# Tuning a nanobody against a RelE/ParE family toxin

The target is a bacterial RelE/ParE family toxin from a type II toxin-antitoxin system.

Target sequence: MRIFKTKDFDKDASGNGVPDNALVEAARRAEAGLLDAELGKFLIKQRIARTRSGRSRGFRAIAVFRKNDLAVFVHLFGKNEKSSLSPAEEGTFREAAKIIAALPQDKIAALVAAGEWIEVEQ

Starting nanobody, numbered sequentially along the chain: QVQLVETGGGLVQAGGSLRLSCVASGGTSSISAVGWFRQAPGKERDFVAGISFIRGPLYYQDSVKGRFTISRDNAKNTVYLQMNSLKPEDTAVYYCKAVLLTRSRSPNHPSVWGRGTLVTVSS

A model of the two together, with the target as the first chain:
């Protein structure tokens, strides 16, 4: 499975101290079918562990997920933020998930080359 | 059909320990993973710990690492959750979930839930 962050997600994750190995754990757990929530056919919400965490809950994130193939982290909820999407936001992410889940490898490579997606090393 | 029964819940003082059991029956050869989830009143059901039967990786929520241990006894078709150093915030109904093998590319695997077992941790 290949794991990616969008540019915007990477900015938010860096700002909140969310390391790549926490994303790897969350994606591997989703691959095993151990989801926190399913928001659509290719859209999941998943808890992300904090590496510096003391007593706070971990973050939650939205990811596009295609089993045995692809995980793309696209939205990070703040720790004190309500971890739910409005119906309009959810619809937008579901449509984006359909497009992303259908991308061929050469289009994924172009997104990485352009810096729009960042591949997470495992 | 796969069926799951949780046992081992109860009332315990803070700092205490409990061991939960998730006993599977039916077509258990189709199970690819088992996870423990918990739901406190007014909260969403939240992942606690999981074990994959394929390659055997273990998964833990950050808040339970070092306190909880998930394990499997294949001979008894049972997955355990050993809970040590319990805190009042661990109070919840604990559910086990069996994930079934599928060829679907969707993240939503076929799955079965147990009925849950109540854990209450008093201060």
């Amino acid at each position: 499975m290949r794991i990616f962050k969008t540019k915007d997600f990477d900015k938010d994750a860096s700002g909140n101290g969310v390391p790549d190995n926490a994303l790897v754990e969350a994606a591997r757990r989703a691959e095993a079918g151990l989801l926190d929530a399913e928001l659509g056919k290719f859209l999941i919400k998943q808890r992300i562990a904090r590496t510096r965490s003391g007593r706070s809950r971990g973050f939650r994130a939205i990811a596009v997920f295609r089993k045995n193939d692809l995980a793309v982290f696209v939205h990070l909820f703040g720790k004190n933020e309500k971890s739910s999407l409005s119906p309009a936001e959810e619809g937008t992410f579901r449509e984006a998930a359909k497009i992303i889940a259908a991308l061929p490898q050469d289009k994924i490579a172009a997104l990485v080359a352009a810096g729009e997606w960042i591949e997470v090393e495992q | 059909q796969v069926q799951l029964v949780e046992t081992g819940g109860g009332l315990v003082q803070a700092g205490g320990s409990l061991r939960l059991s998730c006993v599977a029956s039916g077509g258990t050869s189709s199970i690819s993973a088992v996870g423990w989830f918990r739901q406190a009143p007014g909260k969403e059901r939240d992942f606690v710990a999981g074990i994959s039967f394929i390659r055997g990786p273990l998964y833990y929520q950050d808040s339970v690492k070092g306190r909880f241990t998930i394990s499997r006894d294949n001979a008894k078709n049972t997955v355990y959750l050993q809970m040590n150093s319990l805190k009042p915030e661990d109070t919840a109904v604990y559910y086990c979930k069996a994930v079934l093998l599928t060829r679907s590319r969707s993240p939503n695997h076929p799955s079965v839930w147990g009925r849950g077992t109540l854990v209450t941790v008093s201060s």

All structures and binding outcomes here are computed predictions, and none has been tested by experiment.

Round 1. The first mutations are Y to W at position 59 in CDR2 and S to T at position 106 in CDR3. The result is a predicted gain, and this design becomes the baseline. Y59 lies against the target's R28, R29, A32 and L34, and W59 keeps the last three while exchanging R28 for E25. T106 trades a hydrogen bond to the backbone of target K41 for packing against K41 and F42. Both side chains add nonpolar surface, and either could be responsible.

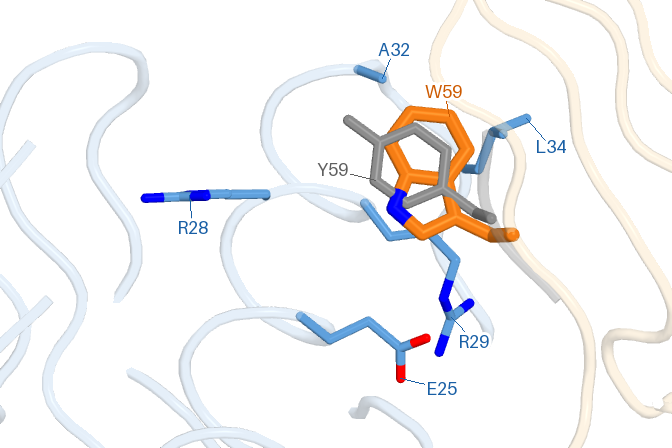
Y to W at position 59 beside target E25, R28, R29, A32 and L34, with the old side chain gray, the new one orange and the target's residues blue. Dashes in these pictures mark polar contacts in a single prediction; the text goes by what most predictions agree on, which may be fewer bonds.

Round 2. W to Y at position 59 comes with H to Y at position 109 in CDR3. Predicted binding is weaker, so the baseline stands. Y109 keeps histidine's contacts with target G33 and K67, touches A32 and hydrogen-bonds to the backbone of A30 and E31. Meanwhile, Y59 loses the target's E25 and A32 and picks up R28. Giving up tryptophan's broad ring may cost more than the new bonds return, though tyrosine could also be a poor fit at 109.

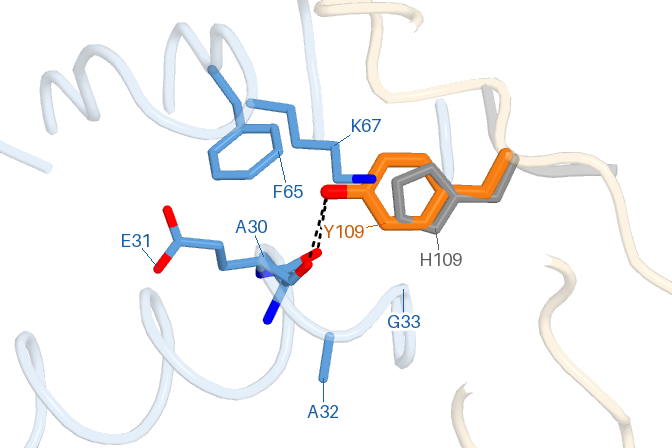
H to Y at position 109, with target A30, E31, A32, G33 and K67.

Round 3. Two CDR3 residues change, V to W at position 99 and H to Y at position 109. The predicted effect is negative, and neither is kept. The nanobody adopts a different pose: both positions leave target G33, with W99 resting on A88, G91, T92 and E95, and Y109 hydrogen-bonding to E90 and R94. Tryptophan may be too bulky for the spot where valine meets the target's glycine.

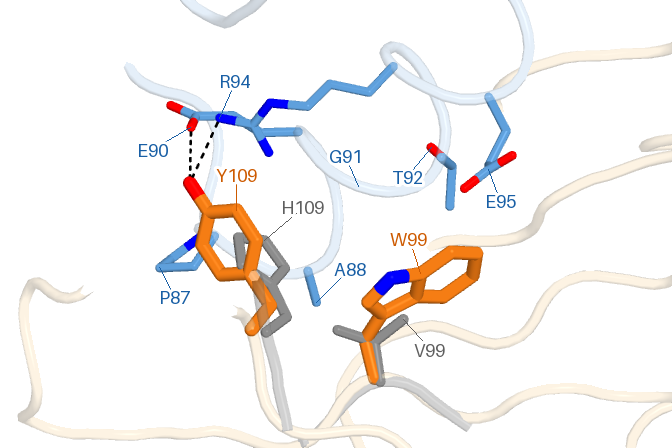
V to W at position 99 and H to Y at position 109 near target A88, E90, G91, T92, R94 and E95, with the old binder laid onto the new pose.

Round 4. Next come G to L at position 50 in CDR2 and H to R at position 109. The predicted loss is large, with no reliable pose, and both are dropped. In the baseline, G50 only grazes target L34, and leucine may not fit the space that glycine leaves. Arginine at 109 would also put a positive charge near target K67.

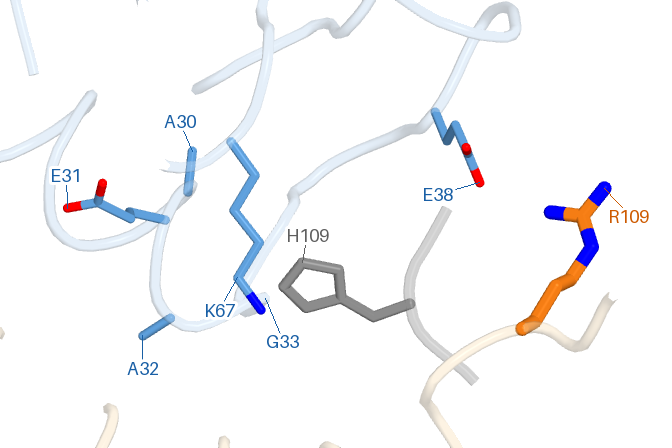
H to R at position 109, laid onto the baseline pose near target E31, G33, E38 and K67.

Round 5. A to R at position 33 in CDR1 is paired with H to N at position 109. This variant is predicted to bind far more weakly and is set aside. Its placement is too uncertain to read contacts from. The binder's A33 normally sits against target L34, a nonpolar contact that seems ill suited to a long, charged arginine, though asparagine's part cannot be separated here.

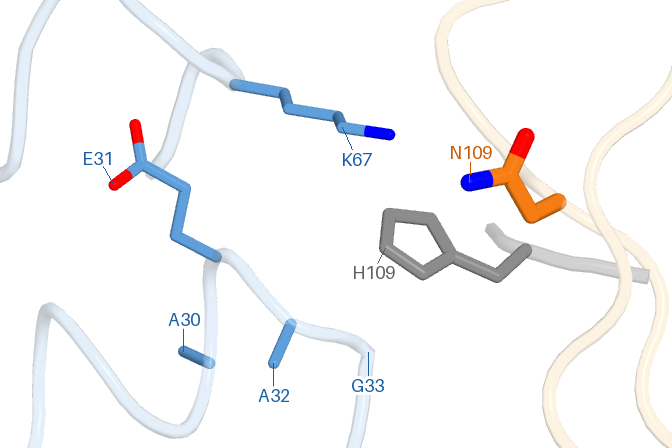
H to N at position 109, laid onto the baseline pose near target E31, A32, G33 and K67.

Round 6. The mutations are G to F at position 35 in CDR1 and R to E at position 105 in CDR3. Predicted binding is much weaker, no dependable pose emerges, and the baseline holds. The binder's G35 lightly touches target L34, where a phenyl ring could cause crowding. R105 lies near the target's positive R66 and forms a salt bridge with D69, so reversing its charge could help with one and hurt with the other.

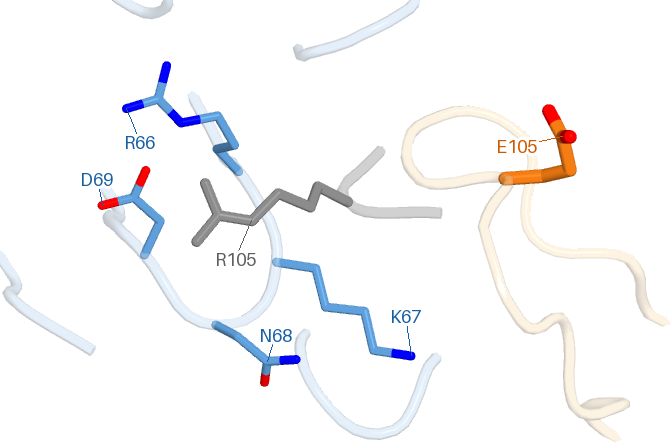
R to E at position 105, laid onto the baseline pose beside target R66, K67 and D69.

Round 7. A to L at position 33 joins S to I at position 104 in CDR3. The pair brings a large predicted loss and is discarded. No convincing complex forms. S104 only brushes target K67, so its contacts explain little. This is the second larger residue at binder position 33 to accompany a lost pose, which suggests that space beside target L34 is tight.

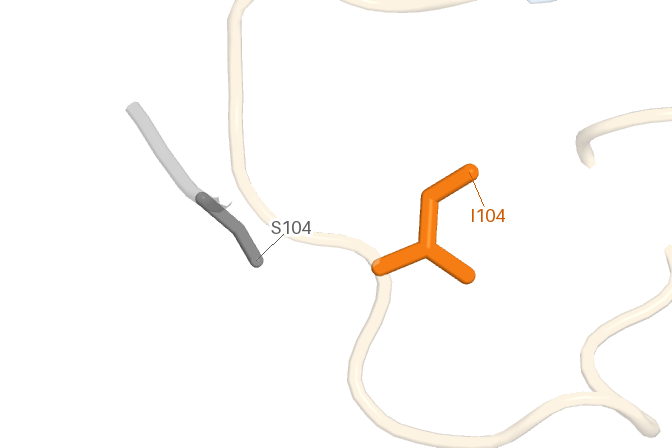
S to I at position 104, laid onto the baseline pose, with no target residue close enough to draw.

Round 8. R to E at position 105 is now combined with H to N at position 109. Predicted binding is essentially unchanged, and the baseline stays. E105 forms a salt bridge with target R66 but loses arginine's bridge to D69 and its backbone hydrogen bond with K67. N109 replaces packing on target G33 and K67 with a hydrogen bond to K67. These trades may roughly cancel. Since the pair is tolerated, the CDR1 mutations become the likelier causes of the losses in rounds 5 and 6.

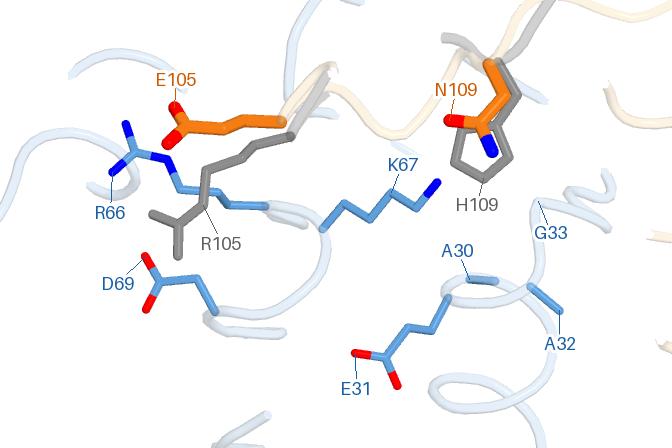
R to E at position 105 and H to N at position 109, with target G33, R66, K67 and D69.

Round 9. Neighboring CDR1 residues change together, V to A at position 34 and G to F at position 35. The predicted effect is strongly negative, and neither carries forward. Both original residues make only glancing contact with target L34, yet the variant has no trustworthy pose. Phenylalanine at 35 is again a suspect, although shrinking the valine could also loosen the nanobody's own core.

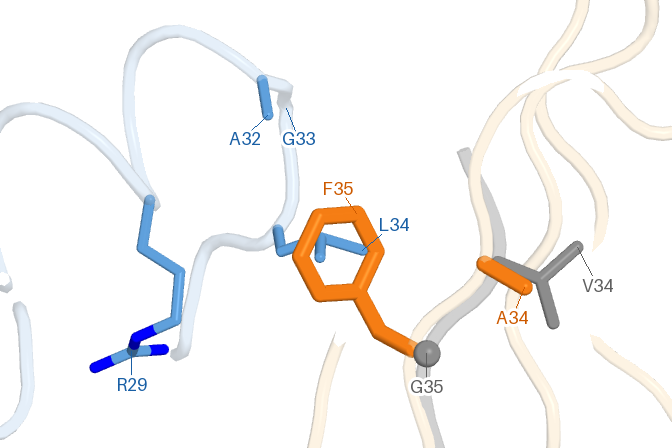
V to A at position 34 and G to F at position 35, laid onto the baseline pose near target R29, A32, G33 and L34.

Round 10. This round tries W to P at position 59 and T to K at position 106. Predicted binding is far weaker, with no settled pose, so the baseline remains. Proline removes the ring that covers target E25, R29, A32 and L34, and it may distort the binder's backbone. Lysine would bring a positive charge to where threonine meets target K41 and F42. Either could be damaging.

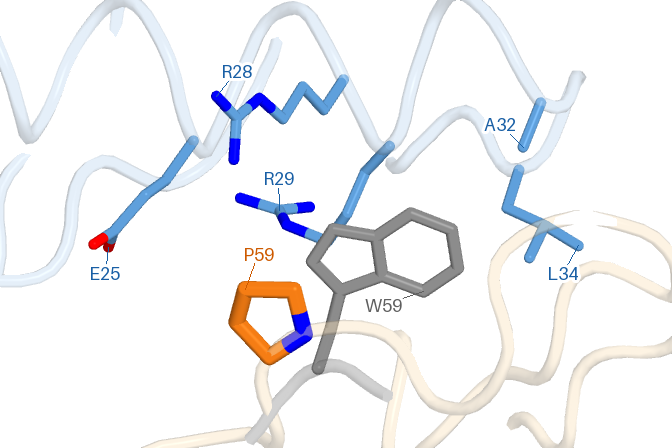
W to P at position 59, with target E25, R28, R29, A32 and L34.

Round 11. V to H at position 99 comes with P to R at position 107, both in CDR3. A large predicted loss follows, and both are left behind. The complex cannot be placed reliably. P107 normally nestles against target K41, F42, I44 and F65, a mostly nonpolar patch that probably suits a compact ring better than arginine. Histidine may also crowd target G33.

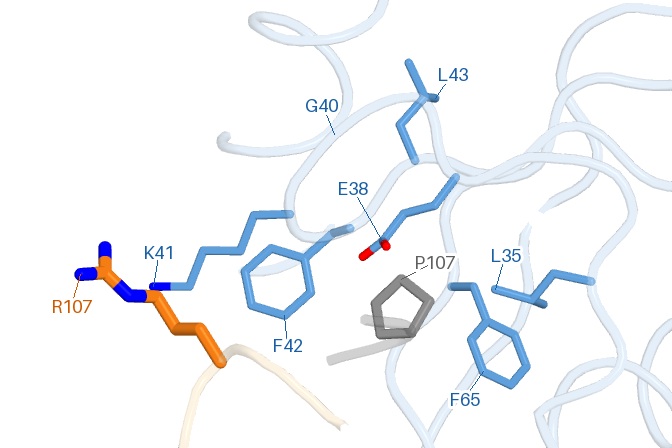
P to R at position 107, laid onto the baseline pose near target K41, F42 and F65.

Round 12. CDR3 takes T to S at position 102 and N to Y at position 108. This design is predicted to bind more tightly and becomes the baseline. N108 contacts only target E38, whereas Y108 lies against L35, E38, K41, I44 and F65 and hydrogen-bonds to the backbone of G40, K41 and L43. Position 102 just skims target K67 before and after, so tyrosine is the likelier contributor, though it is not tested alone.

The loop's other contacts shift too. The backbones of binder residues 104, 106 and 107 gain hydrogen bonds to target K67, while R105 loses its own, along with its salt bridge to D69. T106 no longer packs against target K41.

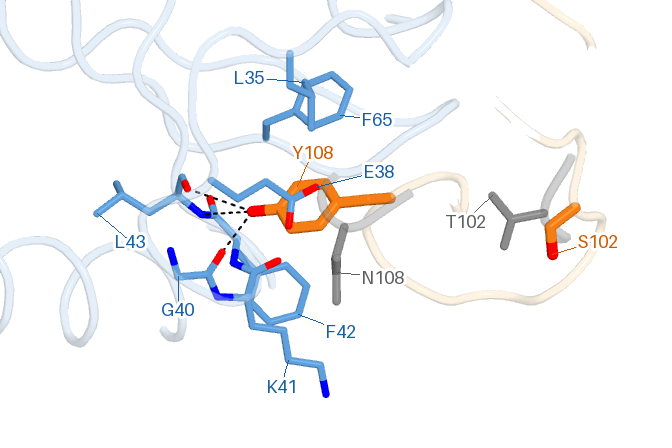
N to Y at position 108 and T to S at position 102, with target L35, E38, G40, K41, L43 and F65.

Round 13. V to T at position 99 is paired with H to Y at position 109. The outcome is a predicted loss, leaving the baseline in place. T99 still touches target G33 and adds hydrogen bonds to the backbone of A32 and G33. Y109 stays against target K67 and bonds to N68. These added contacts do not explain the loss, although burying a polar group carries a cost that new bonds may not repay.

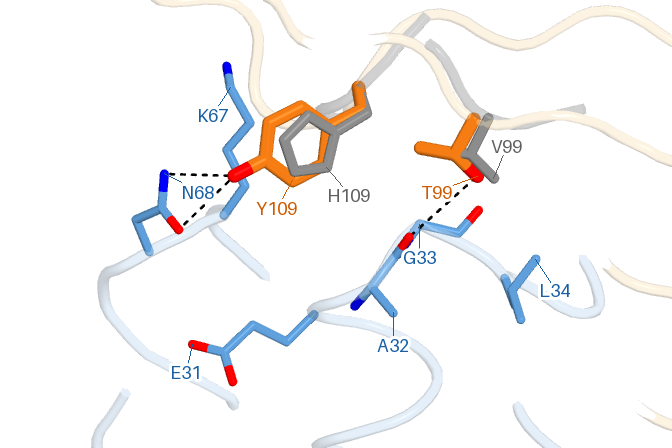
V to T at position 99 and H to Y at position 109, with target A32, G33, K67 and N68.

Round 14. The mutations are P to V at position 57 in CDR2 and S to D at position 104. Predicted binding is stronger, making this the new baseline. D104 keeps serine's backbone hydrogen bond to target K67 and adds a salt bridge to it. That charge pairing is the simplest explanation, but position 57, with no steady target contact in either form, could act through loop shape. Elsewhere, the binder's F37 meets target L34, the S102 backbone bonds to N68, and T106 adds a bond to K67. Y108 loses its contacts with target K41.

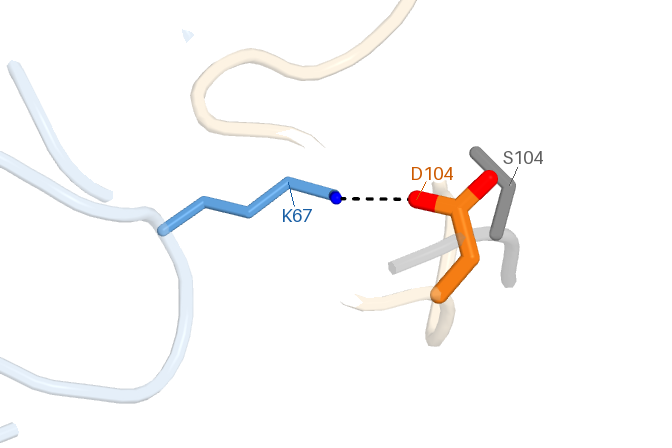
S to D at position 104 beside target K67.

Round 15. V to A at position 34 comes with W to L at position 59. The predicted effect is strongly negative, no reliable pose is found, and both are dropped. Leucine is hydrophobic but probably too small to span target E25, R29, A32 and L34 as tryptophan does. Alanine at 34 also featured in the lost pose of round 9, so it may contribute.

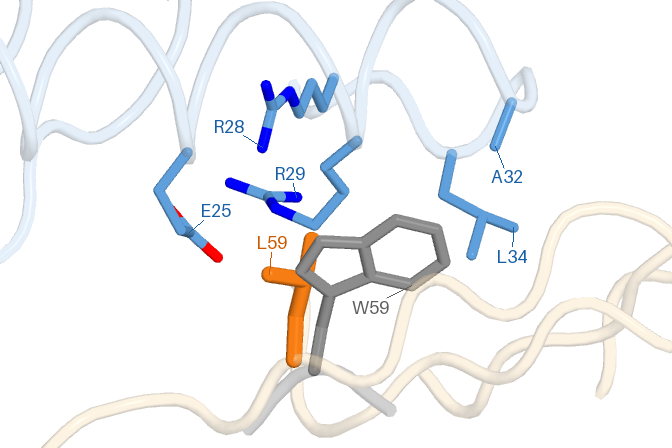
W to L at position 59, laid onto the baseline pose near target E25, R29, A32 and L34.

The best design is the one from round 14, carrying V57, W59, S102, D104, T106 and Y108. It shows a large predicted gain over the start, with a confidently modelled interface.

Final sequence: QVQLVETGGGLVQAGGSLRLSCVASGGTSSISAVGWFRQAPGKERDFVAGISFIRGVLWYQDSVKGRFTISRDNAKNTVYLQMNSLKPEDTAVYYCKAVLLSRDRTPYHPSVWGRGTLVTVSS

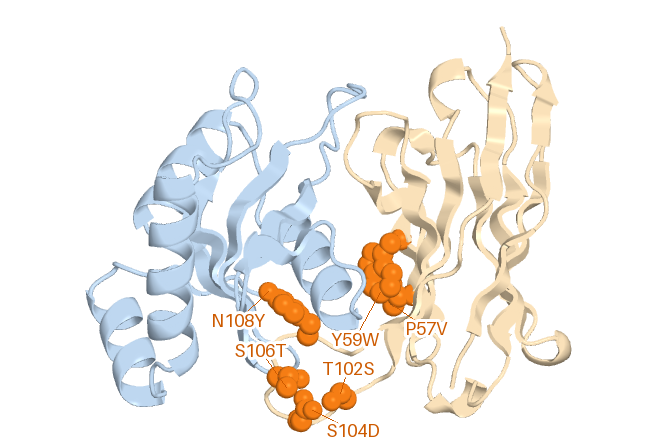
The whole final complex, with the target pale blue, the binder pale orange and the side chains that differ from the start as orange spheres.

For this target, the predictions favor two aromatic anchors on the binder. One is tryptophan at 59, lying across target E25, R29, A32 and L34, with framework F37 and F47 also meeting L34. The other is tyrosine at 108, against target L35, E38, I44 and F65, with its neighbor P107 on K41 and F42. They also favor an acidic residue at 104 facing target K67, a lysine that the CDR3 backbone holds with several hydrogen bonds. Framework E44 supplies another salt bridge, to target K45.

Near target G33 and L34, the predictions favor keeping the binder's A33, V34, G35, G50 and V99, since every variant that enlarges one of them has weaker predicted binding. They argue against smaller residues at 59, tyrosine at 109, and added positive charge at 106, 107 or 109. Because every mutation comes in a pair, these preferences are inferences about individual positions.